Scientist: The target is a putative bacterial NAD(P)H nitroreductase: MNPKHTPGAPALVLDTIRNRRTIREFTDAPIPNTTLEQALEAATWAPNHRNAEPWRFIVLSKDGEMREKIAKIVHNWTYENAKNPNEESRVASANDTQREILDAPAFIYVYSVQGRNEGATKENYAATACAVQNLMLAAHSMGIGVGWSTGRPCLAPIDTTIGAEPDWDIVGALYIGYPSETRDRRSEAKRIPVNDVTIWS

The starting binder is a nanobody: EVQLVESGGGLVQPGGSLRLSCAASGRTSGLLAVGWFRQAPGQEREFVALILLNDGTTDYSDSAKGRFTISRDNAKNTVYLQMNSLKPEDTGVYFCAAVEAGIGGFAYWGQGTQVTVSS

Modelled complex:
């Protein structure tokens, strides 16, 4: 066998894809700007139809005024929209969400610019999701964890405050940092078998 | 497979200086960053300083900026934390920690070295 099997490129990519996990708990170590820029740059290499490049990133500086405003908006929205009737649980849930936003070493909103029609808008959204996945894989390769939320941070009415344009669709909020030390792997991720999600015609 | 050993801790008066060392051994070629954390009694471990091994970029906590300097000696696989203008609030156990590609977070930790700032 020719040593073209340098156990590098294919194995490393597949291992990165398989091992990347959603991370929402971090140390308080900051993400260096150069590292964050590398992850964002990786995002911009996503495939996109007609070179639309529809991804828009809004980085909220830790301890910055905008992050505090957004965290408060999401707090209030979470409290107002909690389905649990218990007041203590509603307050705790809102406080926890606010804390998560404030404490994340890096926090990025991701938007997709709408296209000329619904089809192009759907394509743009897909391209932006690919950009987010690229970001997450690059971060993982650099020892950094990412949590991608489409929940409370995205459902709350933050667009005008954060400066998003009217033709931007929110794709997610990214919590970014060095994962907390506990590497407890008591549960392993499982996937539906390939043949159960694949039709071979 | 990577071992980190801290040294240089001790007792010092307020306003004094200490230099901590973190010696890395083993399979160190995959390390991306080295950081210092500290933990006071009854407190959570907190970030102090970070250095990226590829280009020397540094970052500091707010409490460390202007007083502490992280640096490294490429030839010796050693990272230093120069701590100046020490305050009683800096008292704690200082840990060296390292980030390895593909593992996520600070994968390796030293045993810690005690720093006590007291008159």
């Amino acid at each position: 066998m020719n040593p073209k099997h340098t156990p590098g490129a294919p194995a490393l990519v597949l291992d990165t894809i398989r091992n990347r996990r959603t991370i929402r708990e971090f140390t308080d170590a900051p993400i260096p700007n150069t590292t964050l820029e590398q992850a964002l740059e990786a995002a911009t290499w996503a495939p996109n139809h007609r070179n639309a490049e529809p991804w828009r990133f809004i980085v909220l500086s830790k301890d910055g005024e905008m992050r505090e405003k957004i965290a408060k908006i999401v707090h209030n929205w979470t409290y107002e929209n909690a389905k649990n009737p218990n007041e203590e649980s509603r307050v705790a849930s809102a406080n926890d969400t606010q804390r998560e936003i404030l404490d994340a070493p890096a926090f990025i909103y991701v938007y997709s610019v709408q296209g000329r029609n619904e089809g192009a808008t759907k394509e743009n959204y897909a391209a932006t999701a690919c950009a987010v996945q690229n970001l997450m894989l690059a971060a993982h390769s650099m020892g950094i964890g990412v949590g991608w939320s489409t929940g409370r941070p995205c459902l709350a009415p933050i667009d005008t405050t954060i400066g998003a344009e009217p033709d931007w669709d929110i794709v997610g909020a990214l919590y970014i940092g060095y994962p907390s030390e506990t590497r407890d792997r008591r549960s392993e991720a499982k996937r539906i078998p390939v043949n159960d999600v694949t039709i071979w015609s | 497979e990577v071992q980190l050993v801290e040294s240089g801790g001790g007792l010092v008066q307020p306003g004094g200086s200490l230099r901590l060392s973190c010696a890395a051994s083993g399979r160190t070629s995959g390390l991306l960053a080295v950081g210092w954390f500290r933990q006071a009694p009854g407190q959570e471990r907190e970030f102090v300083a970070l250095i990226l091994l590829n280009d020397g970029t540094t970052d500091y906590s707010d409490s460390a900026k202007g007083r502490f300097t992280i640096s490294r000696d490429n030839a010796k696989n050693t990272v230093y934390l120069q701590m100046n203008s020490l305050k009683p609030e800096d008292t704690g156990v200082y840990f060296c920690a390292a980030v390895e590609a593909g593992i996520g977070g600070f994968a390796y930790w030293g045993q810690g070295t005690q720093v006590t700032v007291s008159s």

With each chain numbered sequentially, how does the binder sit?

Colleague: It uses both loops and framework. From CDR1, Leu32 rests on target Met142. In CDR2, Leu50 and Leu52 cover target Pro32, and Asp59 meets target Pro30. Target Tyr178 lies against binder Leu50 and CDR3's Val99 and Phe106. Also in CDR3, Gly102, Ile103 and Gly105 make backbone hydrogen bonds with target His140, Arg183 and Gly143, respectively.

In the framework, Phe37 and Phe47 cover target Thr27 through Pro30, Trp109 hydrogen-bonds to target Glu181, and Asp62 sits near the like-charged target Asp63. All structures and outcomes here are predictions, with no binding measurements behind them.

Scientist: What does G105F, in CDR3, do?

Colleague: The modelled interface deteriorates sharply. Binder Gly105 bonds backbone to backbone with target Gly143, whereas the mutant has no reliable placement. Such a close approach probably leaves no room for a ring.

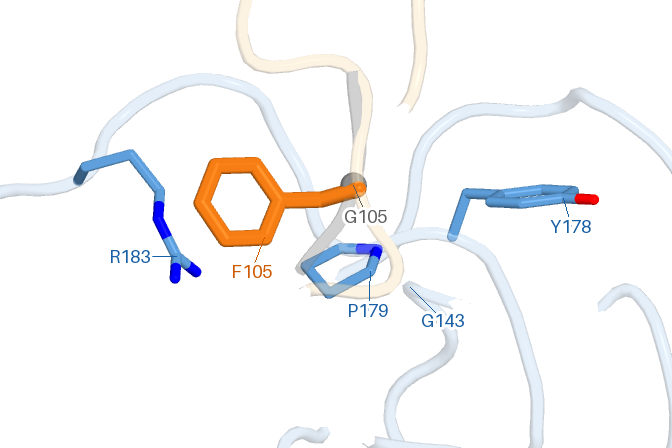
G105F laid onto the starting pose, with the old residue gray, the new side chain orange, and target Gly143, Tyr178, Pro179 and Arg183 blue. Dashes in these pictures mark polar contacts in a single prediction; the text counts only contacts that most of the models share.

Scientist: And G105L?

Colleague: It is computed to be strongly unfavorable. The pose that held the bond to target Gly143 becomes uncertain. Leucine is more flexible than phenylalanine, but apparently still too bulky.

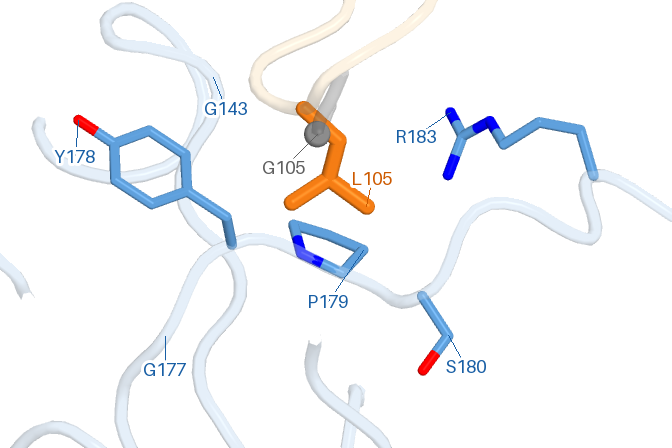
G105L laid onto the starting pose beside target Gly143, Tyr178 and Pro179.

Scientist: How about L32T in CDR1?

Colleague: That edit is computed to be unfavorable. Leucine lies against target Met142, while the threonine mutant cannot be placed with confidence. A shorter, more polar side chain may cover methionine poorly.

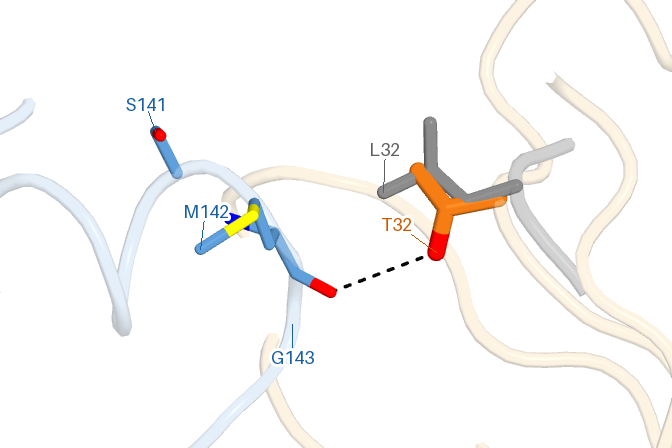
L32T with target Ser141, Met142 and Gly143.

Scientist: What happens with G105S?

Colleague: The modelled interface deteriorates badly. Even little serine leaves no trustworthy pose against target Gly143. The position may need a backbone conformation that only glycine adopts easily, or lack space for any side chain.

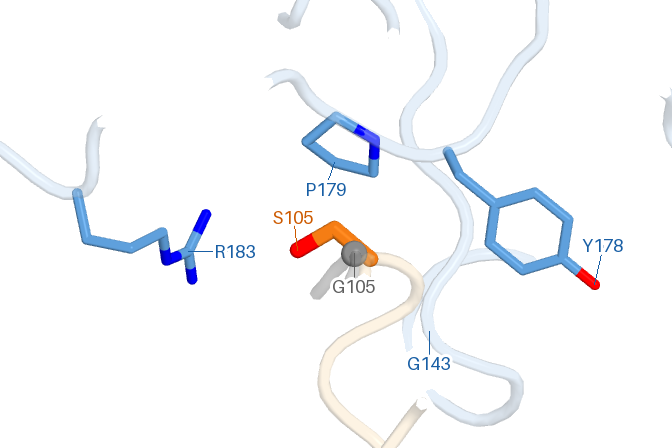
G105S laid onto the starting pose near target Gly143, Tyr178 and Pro179.

Scientist: And V99M, in the same loop?

Colleague: It is computed to be highly unfavorable. Valine sits against target Tyr178, but with methionine the binder's placement is unresolved. The longer chain may not fit where compact valine does.

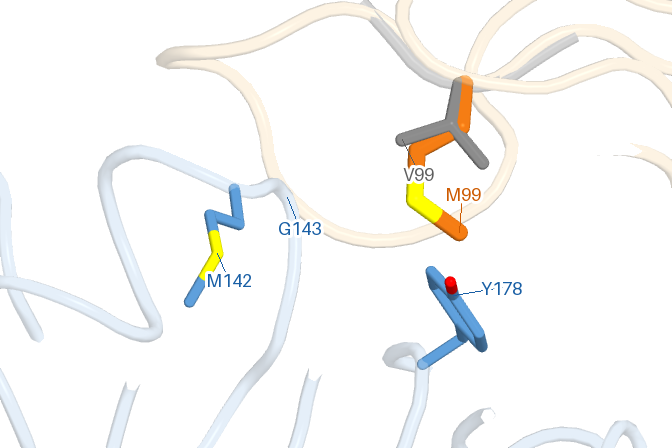
V99M laid onto the starting pose with target Met142, Gly143 and Tyr178.

Scientist: What about D55Q in CDR2?

Colleague: The modelled interface deteriorates, so the starting design remains the incumbent. Aspartate only grazes target Thr34, yet longer, neutral glutamine leaves the pose in doubt. So faint a contact does not explain the result.

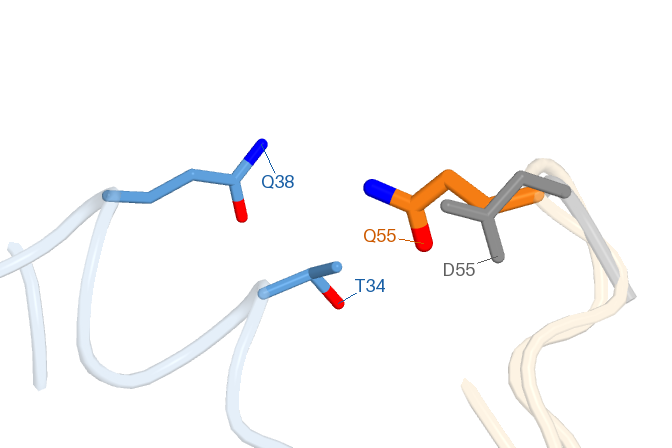
D55Q with target Thr34 and Gln38.

Scientist: How does G104L, in CDR3, fare?

Colleague: It is computed to be favorable, and this mutant becomes the incumbent. Glycine only brushes target Gly143, Pro179 and Arg183, whereas leucine nestles against target His140, Gly143, Ile144 and Pro179, plausibly filling space with nonpolar surface. Meanwhile, binder Gly102 trades its hydrogen bond to target His140 for one to the backbone of target Ser141, and binder Leu50 loses contact with target Tyr178.

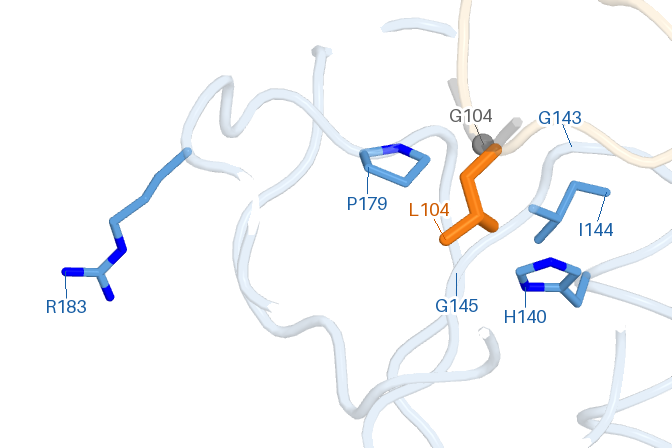
G104L among target His140, Gly143, Ile144 and Pro179.

Scientist: With binder Leu104 in place, what does G105L do?

Colleague: The modelled interface deteriorates steeply. The glycine's pairing with target Gly143 again gives way to an uncertain pose. Room for leucine at one position evidently does not extend to its neighbor.

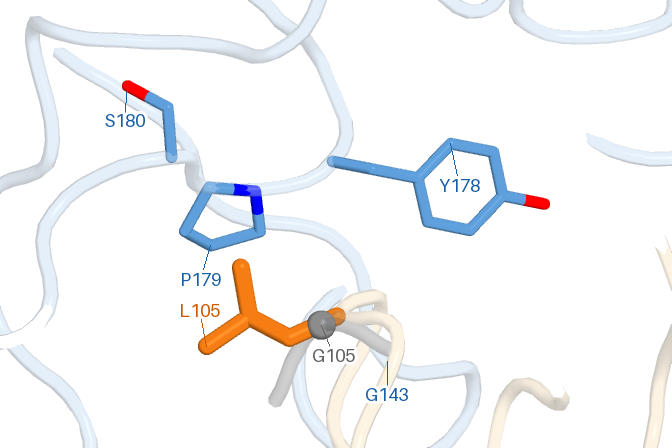
G105L laid onto the incumbent's pose by target Gly143, Tyr178, Pro179 and Ser180.

Scientist: And L52E in CDR2?

Colleague: It is computed to be neutral and is not kept. Glutamate leans on target Pro32 as leucine does, perhaps using its methylene groups for the same contact.

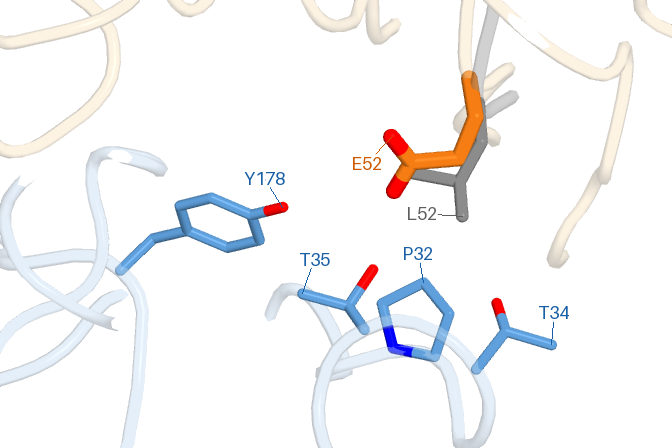
L52E with target Pro32, Thr34, Thr35 and Tyr178.

Scientist: What comes of G105H?

Colleague: The edit is computed to be very unfavorable. No dependable arrangement replaces the one joining glycine to target Gly143. A polar ring seems to meet the same limit of space or backbone shape as the other side chains.

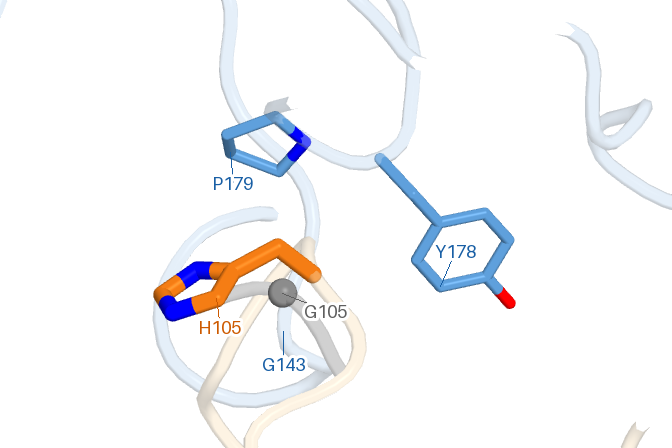
G105H laid onto the incumbent's pose with target Gly143, Tyr178 and Pro179.

Scientist: How about L50D in CDR2?

Colleague: The modelled interface deteriorates severely. Leucine covers target Pro32, and the aspartate mutant finds no convincing pose. A short, charged group probably loses that nonpolar contact and is costly to shield from water.

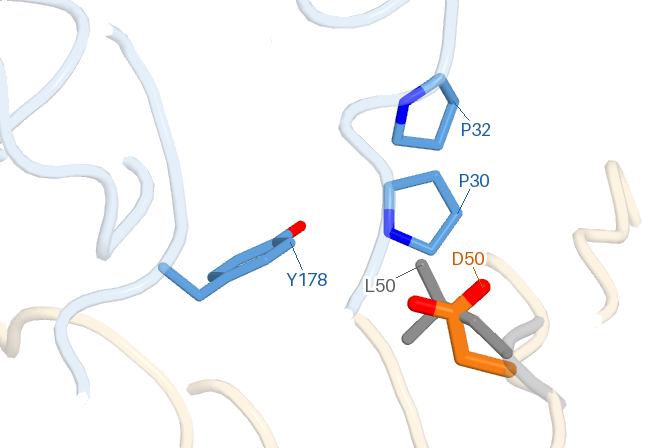
L50D laid onto the incumbent's pose near target Pro30, Pro32 and Tyr178.

Scientist: What does G102F do in CDR3?

Colleague: The modelled interface improves, and the edit joins G104L in the incumbent. Phenylalanine keeps glycine's backbone bond with target Ser141 and also presses against that residue. The gain likely comes from adding contact while preserving the bond.

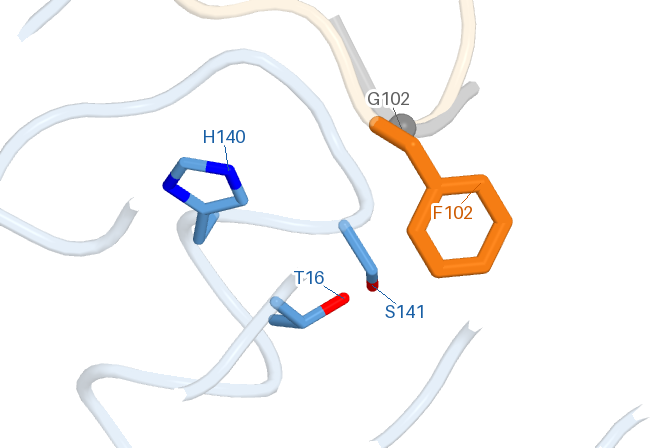
G102F with target Thr16, His140 and Ser141.

Scientist: And L32M in CDR1?

Colleague: The modelled interface is essentially unchanged, so leucine stays. Both side chains rest on target Met142. Taken with the threonine mutant, this suggests that nonpolar reach matters more here than exact shape.

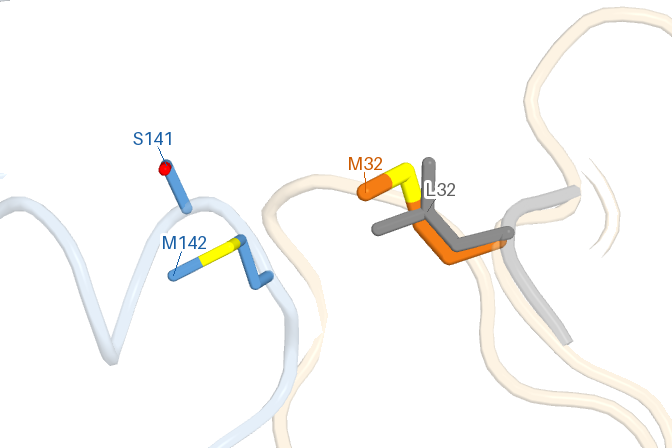
L32M beside target Ser141 and Met142.

Scientist: What about G105L now that the binder has both Phe102 and Leu104?

Colleague: Once more it is computed to be strongly unfavorable. Without the glycine that bonds to target Gly143, the binder has no assured position. The added contacts nearby do not appear to compensate.

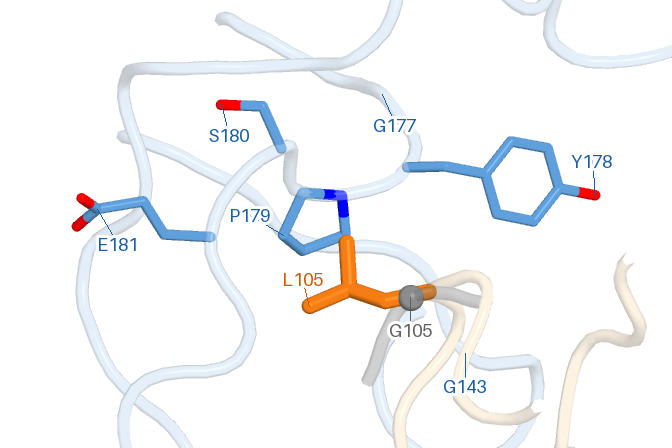
G105L laid onto the incumbent's pose alongside target Gly143, Tyr178, Pro179 and Glu181.

Scientist: How does T57I, in CDR2, fare?

Colleague: It is computed to make little difference, and the incumbent stands. Threonine skims target Pro32 and Thr34, while isoleucine makes fuller contact with that Thr34. An added contact does not guarantee a better design.

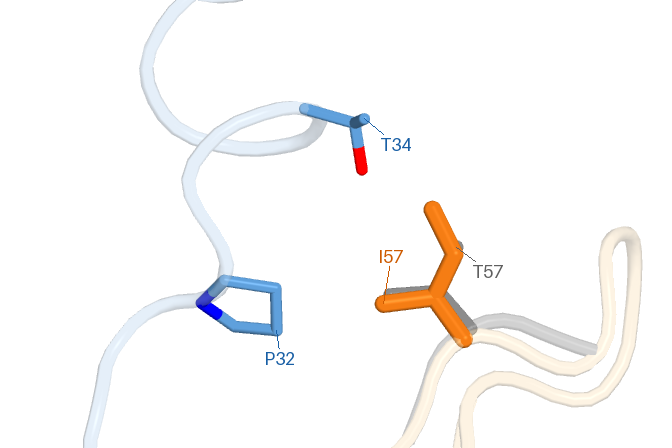
T57I with target Pro32 and Thr34.

Scientist: And F106I in CDR3?

Colleague: The modelled interface deteriorates greatly. Phenylalanine spans target Ala29 and Tyr178, whereas the mutant's docking is uncertain. Smaller, branched isoleucine probably cannot replace the broad aromatic surface.

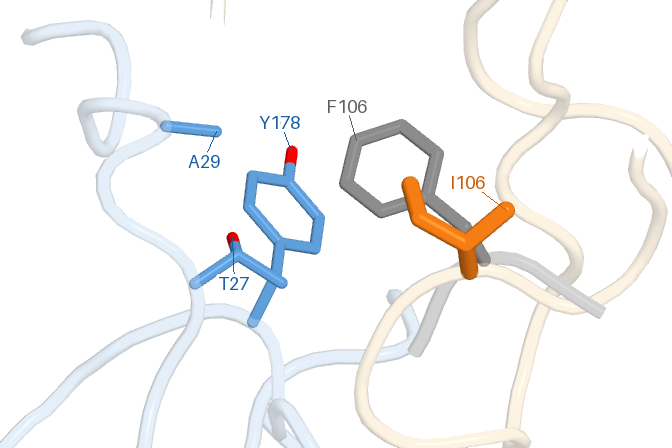
F106I laid onto the incumbent's pose with target Thr27, Ala29 and Tyr178.

Scientist: What happens with F102T?

Colleague: It is computed to be markedly unfavorable. Phenylalanine both touches and hydrogen-bonds to target Ser141, but threonine yields no reliable pose. Since glycine also supports that bond, losing the ring may be only part of the cause: threonine's branching near the backbone could disturb the loop.

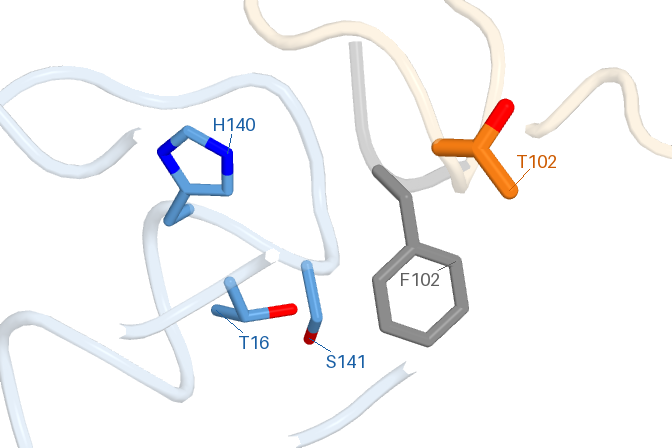
F102T laid onto the incumbent's pose near target Thr16, His140 and Ser141.

Scientist: What about D59E in CDR2?

Colleague: The modelled interface improves, making this mutant the incumbent. Aspartate meets target Pro30, while glutamate reaches both that proline and target Pro32. The charge is the same, so the extra methylene's reach is the likely reason.

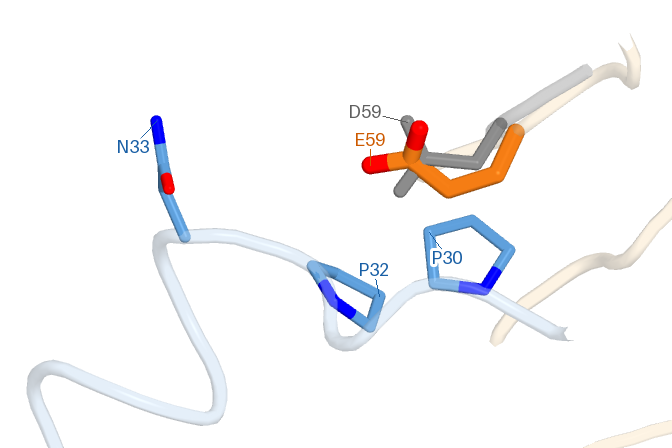
D59E with target Pro30, Pro32 and Asn33.

Scientist: Which design is best overall?

Colleague: G104L+G102F+D59E is computed to be far more favorable than the start, and its interface is predicted with confidence. Its sequence is: EVQLVESGGGLVQPGGSLRLSCAASGRTSGLLAVGWFRQAPGQEREFVALILLNDGTTEYSDSAKGRFTISRDNAKNTVYLQMNSLKPEDTGVYFCAAVEAFILGFAYWGQGTQVTVSS

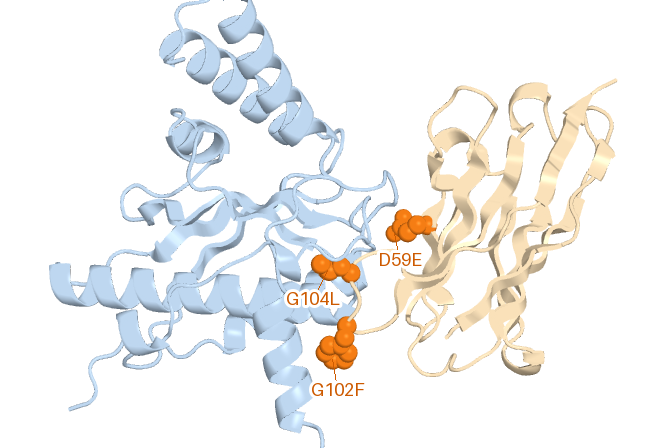
The whole final complex, with the target pale blue, the binder pale orange, and the side chains from G104L+G102F+D59E as orange spheres.

Scientist: So what does this target want from a binder?

Colleague: The predictions favor a CDR3 that bonds to the target's backbone, with nonpolar side chains around those bonds. Binder Gly105 pairs with target Gly143 and is best left as glycine. Beside it, Leu104 supplies aliphatic bulk, meeting target Ile23, His140, Ile144 and Pro179 in the final model. Aromatic Phe102 contacts target Leu12 and Ser141 while keeping its backbone bond to that serine.

Around target Tyr178, the models prefer the binder's compact Val99 and aromatic Phe106. Target Met142 is suited by leucine or methionine at binder position 32. The target's Pro30 and Pro32 patch favors nonpolar Leu50 and the longer reach of Glu59, while binder positions 52 and 57 tolerate the edits tried. Framework Phe37 and Phe47 cover target Thr27 through Pro30, though no mutant tests them.

The predictions argue against any side chain at binder position 105, aspartate at 50, threonine at 32 or 102, methionine at 99 and isoleucine at 106. They also disfavor glutamine at 55, for reasons the contacts leave open.